# Side-chain swaps in an antibody Fv against a DUF4354 family protein

The target is a DUF4354 family protein from the Brucella/Ochrobactrum group.

Target sequence: MYKKYFIATFVAFSSLAMAQASYAETASTNDLMIIATPKTQSATSSGYKVFFSQTFDIGVANTGATDINLDKVCFIALGDKGKTFNADTIDQKLTSGLLKSGESVKGFAAFAGSDKSIYDVRIVKASESCK

Starting Fv, numbered sequentially along each chain: VH: EVQLVQSGAEVKKPGASVKVSCKASGYTLTDYNMHWVRQAPGQGLEWIGYINPYDGYTTYRRKFQGRVTMTADTSTSTVYMELSSLRSEDTAVYYCARKLGEGIYDTLEYWGQGTLVTVSS VL: DVQVTQSPSSLSASVGDRVTITCRSSYSIIRASGKYTFSWYLHKPGKAPQLLIYEASTRLSGVPDRFSGSGSGTDFTLTISSLQPEDFATYYCQQLVPDGGTFGQGTKVEIK

A model of the two together, with the target as the first chain:
């Protein structure tokens, strides 16, 4: 009695499962734990401007249950009052390849700003929507 | 035309200090970082450090920390590198070099003619 | 710290030869623009070093077309497509980071 409906439900369920699996397989940065250790500060004159940079040793750990594709990941430094800084330079170990559940990777990153506020940054997060 | 003209050759005894000058012309000194690079006989190029003449900020390679001091005099458009506690292995040609273009990376486009520093007993 | 290994340390070549020099960096570093921070220099005794290539593949204005740079990740190459008499010199690569840079050990190109 339920077998014919079950077959039709199975086809619909299979389509729904395919959609769910597709959405569940999307990369997520919420499960990345990031430790950013500030290293070097520098100031570079260039024409009429001075550029300020802060480098970090970055550790990234996948604390989630699924593997994360780092190819889709970029890093943002968080300053005061919601100010953000995109990475200028990144170690490719941090942004390429698959980071398996429970694994970690290390590399350095450099962030630049137009003033010295970059020197005070201590928090780095991962994102999939860097500009 | 950008030009970097360095001071003349120096002969020093071990334990002394040397101060090499680099006079810049053709641009405003405070606009670009100035680097120092050396080459000892039979060796490759070795980066020493840089100074930002705008605010006096310096960065030195670790092996030179505590022995090197870089300064800038904007009134004469001149950068100086002083190396103290000289040893025979400090015998080298010392170059000043200015960065290319804008940004946080200092590719070295313009070079001084070099200054031979000889350290001998 | 960044390590840069350059090879070969020396080579002998004739005018007209194709010359290839390689460098390997201990870090695979890339800018957000997609450009590498890697440069090539030429140095003759008694003269100042000359910049040839920056950003791995960009020729400095005035550098002849026979010089080309390539590479990605950790591996970078300078090619001289047809060696000229003025090209006998020592060549250096450099990996740049914001707080400095590391030169390769150099490649001496000598006349055969």
């Amino acid at each position: 009695m339920y077998k014919k409906y079950f077959i039709a439900t199975f086809v619909a369920f299979s389509s729904l499962a395919m959609a769910q699996a597709s959405y569940a397989e999307t990369a997520s940065t919420n499960d990345l734990m990031i430790i950013a250790t500030p290293k070097t500060q520098s100031a570079t004159s260039s024409g009429y401007k001075v550029f300020f940079s802060q480098t970090f040793d970055i550790g990234v750990a996948n604390t989630g249950a699924t593997d994360i594709n780092l190819d889709k990941v970029c890093f943002i430094a968080l300053g005061d009052k919601g100010k953000t800084f995109n990475a200028d330079t990144i170690d490719q170990k941090l942004t390429s390849g698959l980071l398996k559940s429970g694994e970690s990777v290390k590399g350095f990153a450099a962030f630049a700003g137009s003033d010295k506020s970059i020197y005070d940054v201590r928090i780095v997060k991962a994102s999939e929507s860097c500009k | 035309e950008v030009q970097l003209v360095q001071s003349g050759a120096e002969v020093k005894k071990p334990g002394a200090s040397v101060k090499v000058s680099c006079k810049a012309s053709g641009y405003t000194l405070t606009d670009y970082n100035m680097h120092w690079v050396r080459q000892a006989p039979g060796q490759g190029l070795e980066w020493i450090g840089y100074i930002n003449p705008y605010d006096g900020y310096t960065t030195y390679r670790r092996k030179f920390q505590g022995r090197v001091t870089m300064t800038a005099d904007t009134s004469t458009s001149t950068v100086y590198m002083e190396l103290s506690s000289l040893r025979s292995e400090d015998t080298a040609v010392y170059y000043c070099a200015r960065k290319l273009g804008e940004g946080i990376y200092d590719t070295l486009e313009y070079w001084g003619q070099g200054t031979l520093v000889t350290v001998s007993s | 710290d960044v390590q840069v290994t350059q090879s070969p340390s020396s080579l002998s070549a004739s005018v007209g030869d194709r010359v290839t020099i390689t460098c390997r960096s201990s870090y695979s570093i890339i800018r957000a623009s997609g450009k590498y921070t890697f440069s090539w220099y030429l140095h003759k005794p008694g003269k100042a070093p000359q910049l040839l290539i920056y950003e791995a593949s960009t020729r400095l204005s005035g550098v002849p077309d026979r010089f080309s740079g390539s590479g990605s990740g950790t591996d970078f190459t300078l090619t001289i497509s047809s060696l000229q008499p003025e090209d006998f010199a020592t060549y250096y690569c450099q990996q740049l980071v914001p707080d400095g840079g590391t030169f390769g050990q150099g490649t001496k190109v000598e006349i055969k």

All structures and binding outcomes here are computed predictions, and none comes from an experiment.

## Heavy Asp31Gly and light Asp99Asn

Heavy Asp31Gly in CDR-H1, paired with light Asp99Asn in CDR-L3, ranks about level with the start. Heavy Asp31 forms backbone hydrogen bonds with target Ser46 and Gly47, whereas glycine only grazes target Ser45. Light Asn99 keeps the aspartate's hydrogen bond to target Thr40 but loses its packing there. The contacts do not explain why these losses are tolerated. The starting design remains the incumbent, the best so far.

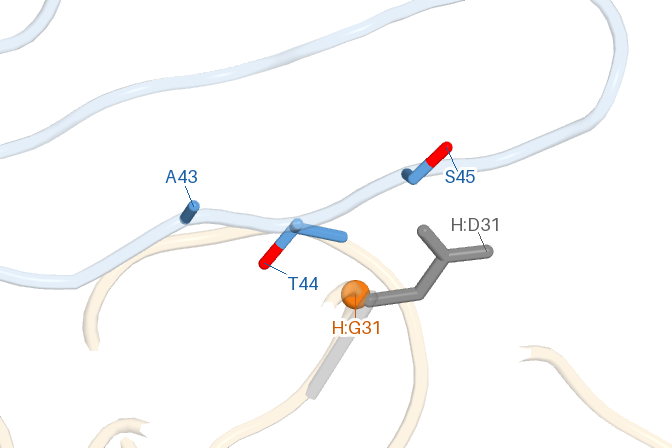
Heavy Asp31Gly near target Ala43, Thr44 and Ser45, with the old binder laid onto the new pose (old side chain gray, new orange, target residues blue). Each close-up shows one of several predicted models, with close polar atoms joined by dashes; a bond that most other predictions lack is treated as absent in the text.

## Heavy Ile104Pro

Heavy Ile104Pro, in CDR-H3, ranks worse. The isoleucine rests against target Asp88 and Ala112. The proline variant cannot be placed reliably, so its contacts are unknown. Proline restricts the backbone and lacks isoleucine's reach, and either property could be responsible.

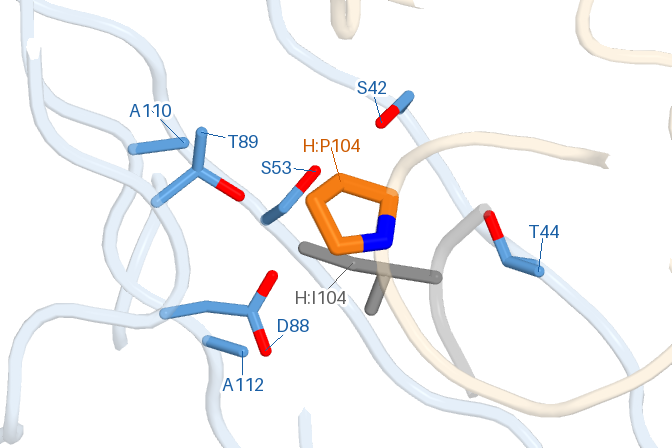
Heavy Ile104Pro with target residues including Ser53, Asp88 and Ala112.

## Heavy Tyr57Phe

With heavy Tyr57Phe in CDR-H2, the design ranks better and becomes the incumbent. Tyrosine hydrogen-bonds to the backbone of target Gln41 and lies against Ser42 and Ala43. Phenylalanine gives up that bond and packs along the whole Gln41 to Ala43 stretch. A hydroxyl must shed water to bond at an interface, and this one may not repay the cost.

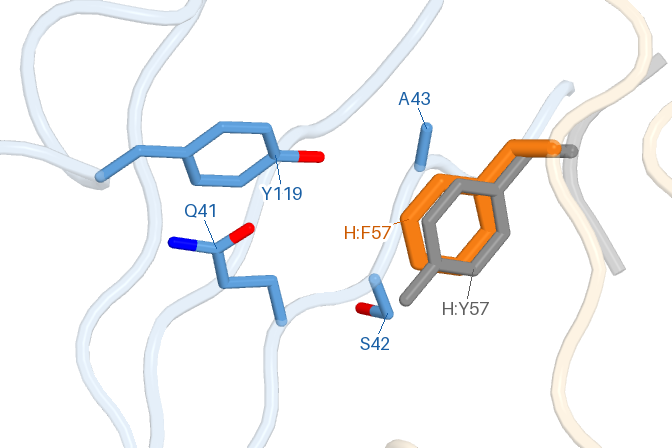
Heavy Tyr57Phe beside target Gln41, Ser42, Ala43 and Tyr119.

## Light Arg31Tyr

The CDR-L1 swap light Arg31Tyr ranks worse than the new incumbent. Arginine forms a salt bridge with target Asp88, while the neutral tyrosine leans on Thr89. Heavy Ile104 also loses its packing against target Ala112, as does light Ile29 against target Thr89. An aromatic contact appears to be a poor exchange for the charge pair.

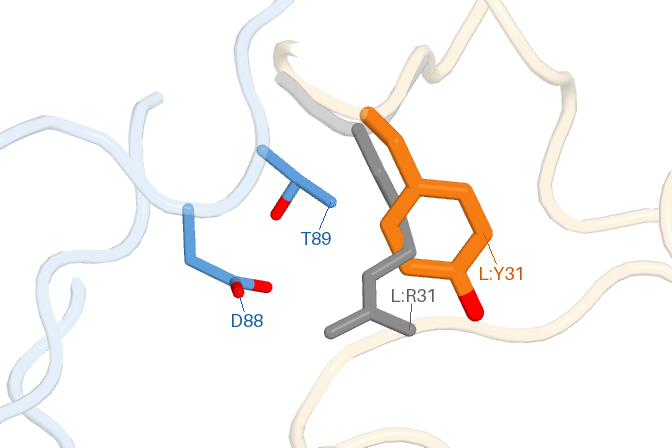
Light Arg31Tyr with target Asp88 and Thr89.

## Heavy Glu102Pro and Ile104Pro

Together, heavy Glu102Pro and Ile104Pro in CDR-H3 rank worse. Heavy position 102 only skims the target with either residue. Heavy Ile104, however, nestles against target Phe51, Asp88 and Ala112, and proline manages only glancing contacts. Heavy Tyr32 and Gly101 also lose their contacts with target Ser46. The prolines may distort the loop, though Ile104Pro is already unfavorable alone.

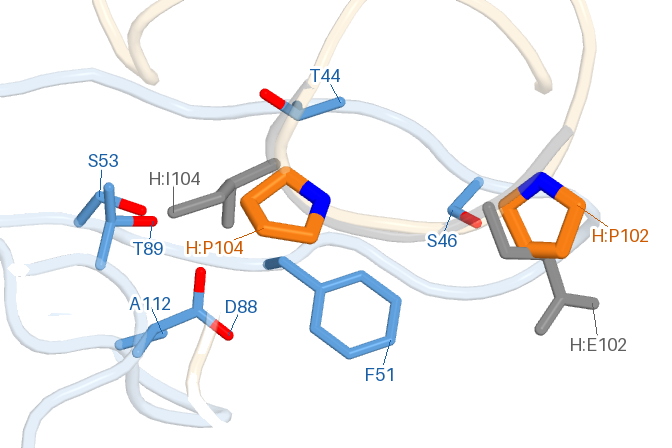
Heavy Glu102Pro and Ile104Pro with target residues including Ser46, Phe51, Asp88 and Ala112.

## Heavy Glu102Ser

On its own, heavy Glu102Ser ranks worse. Glutamate just brushes target Ser46 and Lys49, and serine gains a backbone hydrogen bond to Ser46, so direct contacts do not account for the drop. One possibility is that the negative charge helps at a distance, perhaps by attracting target Lys49.

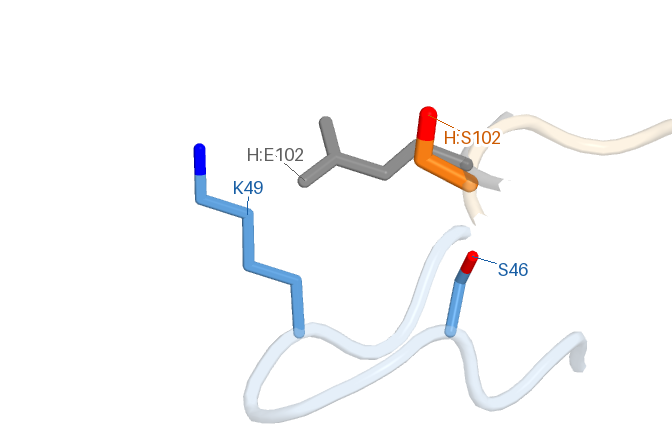
Heavy Glu102Ser near target Ser46 and Lys49.

## Heavy Asp55Val

Heavy Asp55Val, in CDR-H2, ranks better and joins Tyr57Phe in the incumbent. Both side chains lie at the edge of contact with target Ala43 and Phe52, and aspartate also grazes Lys116. Elsewhere, heavy Asn33 gains a hydrogen bond to the backbone of target Ala43, while heavy Thr30 loses one to target Ser45. A small nonpolar group plausibly suits these alanine and phenylalanine neighbors better than a carboxylate without a firm partner.

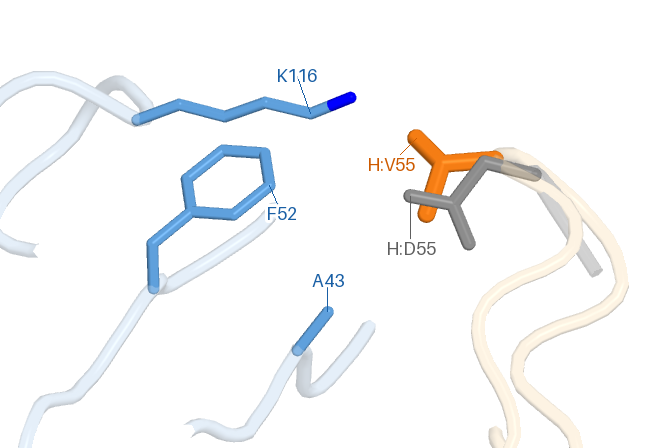
Heavy Asp55Val with target Ala43, Phe52 and Lys116.

## Heavy Asn52Glu

The ranking hardly moves with heavy Asn52Glu in CDR-H2. Glutamate keeps the hydrogen bond to target Ser45, loses the one to the Ala43 backbone, and spreads its packing from Ala43 to Thr44 and Ser45. Heavy Tyr54 also picks up target Met1 and Lys3. The broader packing may simply offset the lost bond, and the incumbent keeps asparagine.

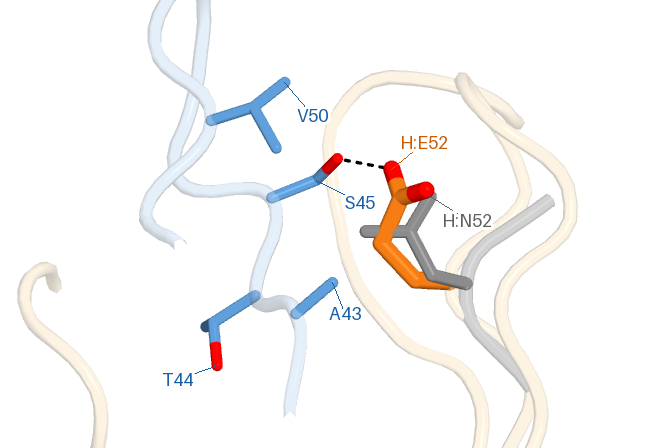
Heavy Asn52Glu beside target Ala43, Thr44, Ser45 and Val50.

## Heavy Phe57His and Tyr105Asn

A variant combining heavy Phe57His in CDR-H2 with heavy Tyr105Asn in CDR-H3 ranks about the same. Histidine preserves the packing along target Gln41 to Ala43 and adds a hydrogen bond to the Gln41 backbone, as does heavy Thr59. Heavy Tyr105 bonds to and rests on target Thr89, but asparagine finds no stable partner, and heavy Ile104 loses its packing against target Asp88. Gains in one loop may cancel losses in the other. Neither swap is kept.

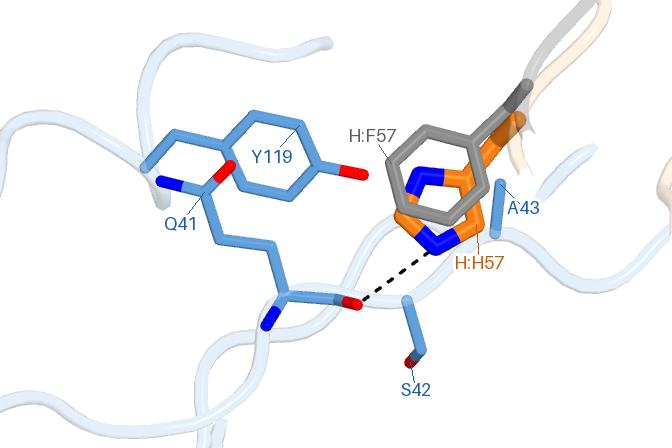
Heavy Phe57His with target Gln41, Ser42, Ala43 and Tyr119.

## Heavy Tyr50Lys and Phe57Gln

Heavy Tyr50Lys and Phe57Gln, both in CDR-H2, roughly tie with the incumbent. Lysine forfeits the tyrosine's hydrogen bond to the backbone of target Ala43, and heavy Asn52 loses its bond there too. Glutamine still covers target Ser42 and Ala43 and now hydrogen-bonds to Tyr119. This looks like another even trade, although the two effects cannot be separated. The incumbent stands.

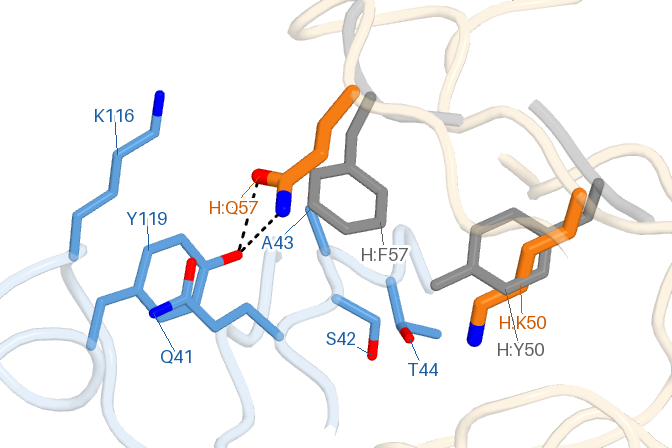
Heavy Tyr50Lys and Phe57Gln with target Gln41 through Thr44, Lys116 and Tyr119.

## Heavy Glu102Arg

Reversing a CDR-H3 charge with heavy Glu102Arg gives a variant that ranks worse. Both residues make only faint contact with target Ser46, which leaves the result unexplained. Since serine also falls short, a preference for negative charge here is a reasonable inference.

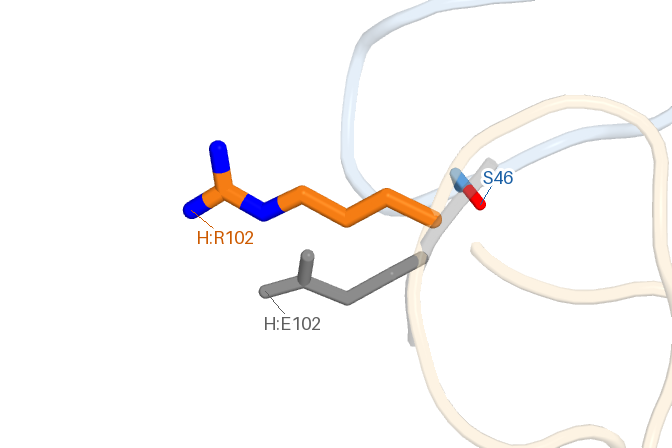
Heavy Glu102Arg near target Ser46.

## Heavy Lys99Ile and Leu100Phe

The adjacent CDR-H3 swaps heavy Lys99Ile and Leu100Phe rank better, and both enter the incumbent. Lysine lies against target Thr44 and hydrogen-bonds to Ser46, while leucine has no lasting contact. Their replacements only graze that stretch.

The gains appear elsewhere: heavy Asn33 pairs its backbone with that of target Ser45, heavy Phe57 reaches target Tyr119, and heavy Ile104 meets target Ser53. Heavy Asp31 and Gly103 give up some contact. The nonpolar pair may help by reshaping the loops, but neither swap can be credited alone.

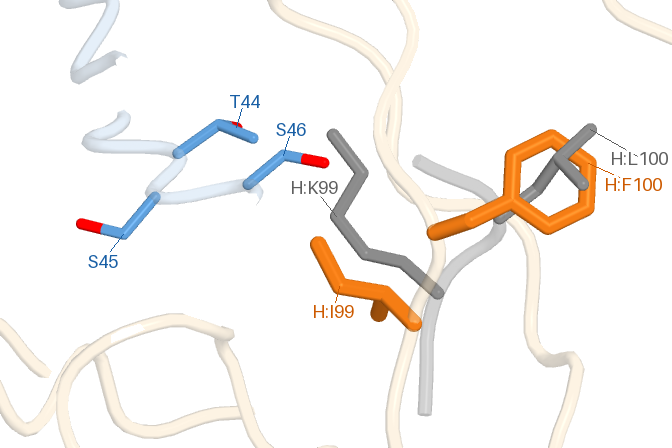
Heavy Lys99Ile and Leu100Phe beside target Thr44, Ser45 and Ser46.

## Heavy Ile104Arg

Heavy Ile104Arg in CDR-H3 ranks far worse. In the incumbent, isoleucine fits among target Phe51, Ser53, Asp88 and Ala112, and its backbone hydrogen-bonds to Thr44. Arginine holds none of these contacts, and heavy Asp106 loses its own bond to target Thr44. Despite the nearby aspartate, this partly nonpolar site seems to need a compact, branched hydrocarbon, which would also fit the proline results.

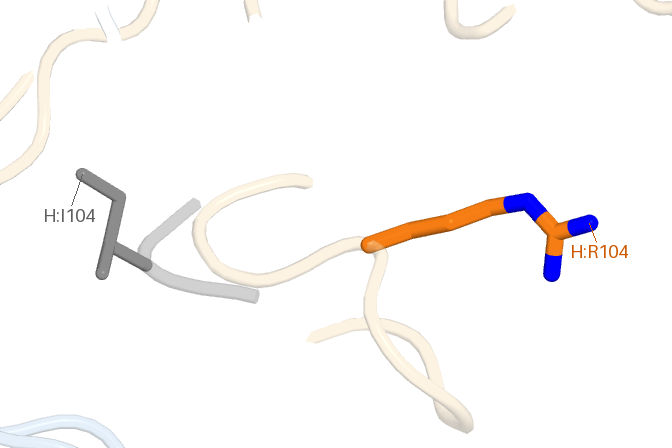
Heavy Ile104Arg, with the old binder laid onto the new pose and no target residue near enough to draw.

## Light Arg31His

With light Arg31His in CDR-L1, the design ranks far worse. Histidine still touches target Asp88, but a hydrogen bond replaces the salt bridge. Heavy Tyr105 and light Ala32 gain contacts with that aspartate, while heavy Ile104 loses its hold on target Thr44 and Ser53. Histidine is shorter than arginine and mostly neutral. Taken with the tyrosine variant, this suggests that arginine's charge and reach matter more than added contacts.

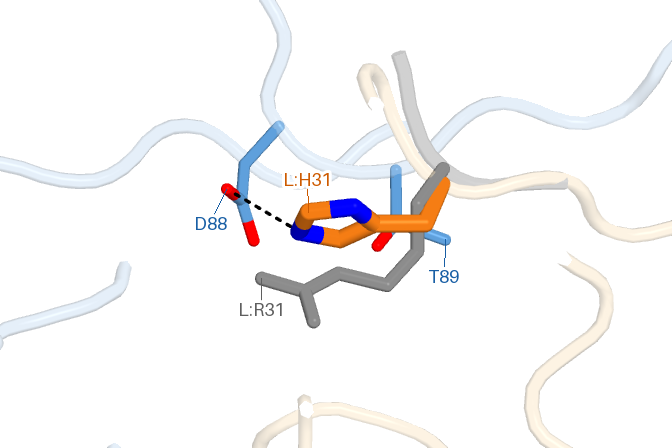
Light Arg31His with target Asp88 and Thr89.

## Heavy Tyr54Pro and Gly103Asp

Heavy Tyr54Pro in CDR-H2 plus heavy Gly103Asp in CDR-H3 ranks worse. Proline exchanges the tyrosine's packing against target Val50 for contact with Ser45. Aspartate, like glycine, only skims target Thr44 and Phe51. Hydrogen bonds from heavy Asn52 to target Ala43 and from heavy Ile104 to target Thr44 disappear. Adding proline and removing glycine both limit backbone freedom, so either swap could be disturbing its neighbors.

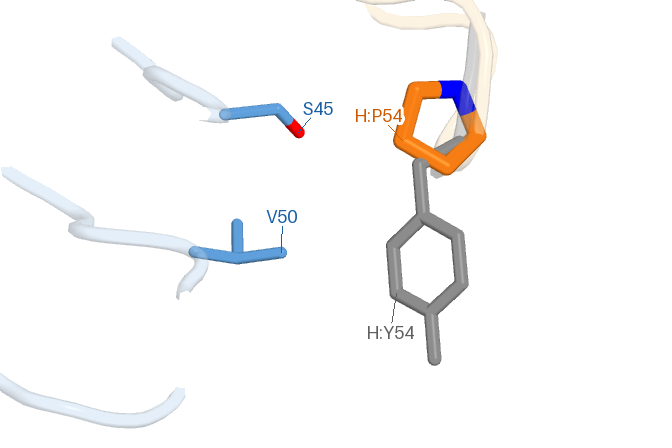
Heavy Tyr54Pro near target Ser45 and Val50.

## The final design

The best design overall carries heavy Asp55Val, Tyr57Phe, Lys99Ile and Leu100Phe, with the light chain unchanged. It ranks far better than the start, and its interface is predicted with confidence.

Final sequence: VH: EVQLVQSGAEVKKPGASVKVSCKASGYTLTDYNMHWVRQAPGQGLEWIGYINPYVGFTTYRRKFQGRVTMTADTSTSTVYMELSSLRSEDTAVYYCARIFGEGIYDTLEYWGQGTLVTVSS VL: DVQVTQSPSSLSASVGDRVTITCRSSYSIIRASGKYTFSWYLHKPGKAPQLLIYEASTRLSGVPDRFSGSGSGTDFTLTISSLQPEDFATYYCQQLVPDGGTFGQGTKVEIK

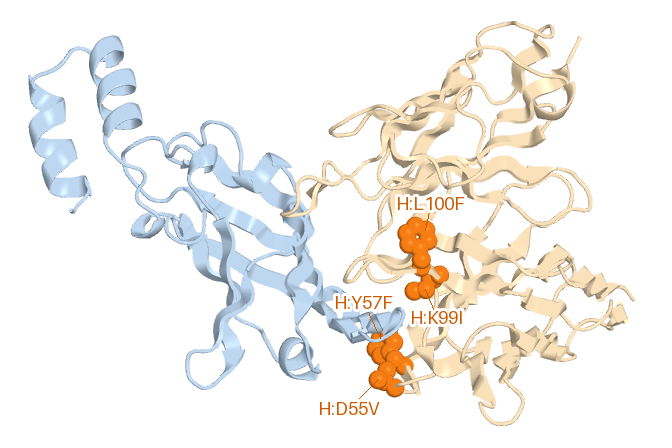
The whole final complex, with the target pale blue, the binder pale orange and side chains that differ from the start as orange spheres.

## What this target wants from a binder

The predictions favor a binder that engages two stretches of the target. Heavy Asp31, Asn33, Tyr50, Asn52 and Asp106 hydrogen-bond along target Ala43 to Gly47. The backbones of light Ser28, Ile30 and Ala32 pair with target Gln92, Ile90 and Asp88, while nearby light Tyr27, Ile29, Val97 and Pro98 cover target Phe108.

The clearest predicted preferences are a branched nonpolar side chain at heavy 104, facing target Phe51 and Ala112, and arginine at light 31, opposite target Asp88. The models also favor glutamate at heavy 102, valine over aspartate at heavy 55, and isoleucine with phenylalanine at heavy 99 and 100. At heavy 57 they prefer phenylalanine to tyrosine, though histidine and glutamine hold level in paired swaps.

The predictions argue against proline or arginine at heavy 104, a ring in place of light Arg31, serine or arginine at heavy 102, and heavy Pro54 combined with Asp103. An added hydrogen bond does not by itself mean stronger predicted binding, so judge each swap by what happens to its neighbors as well.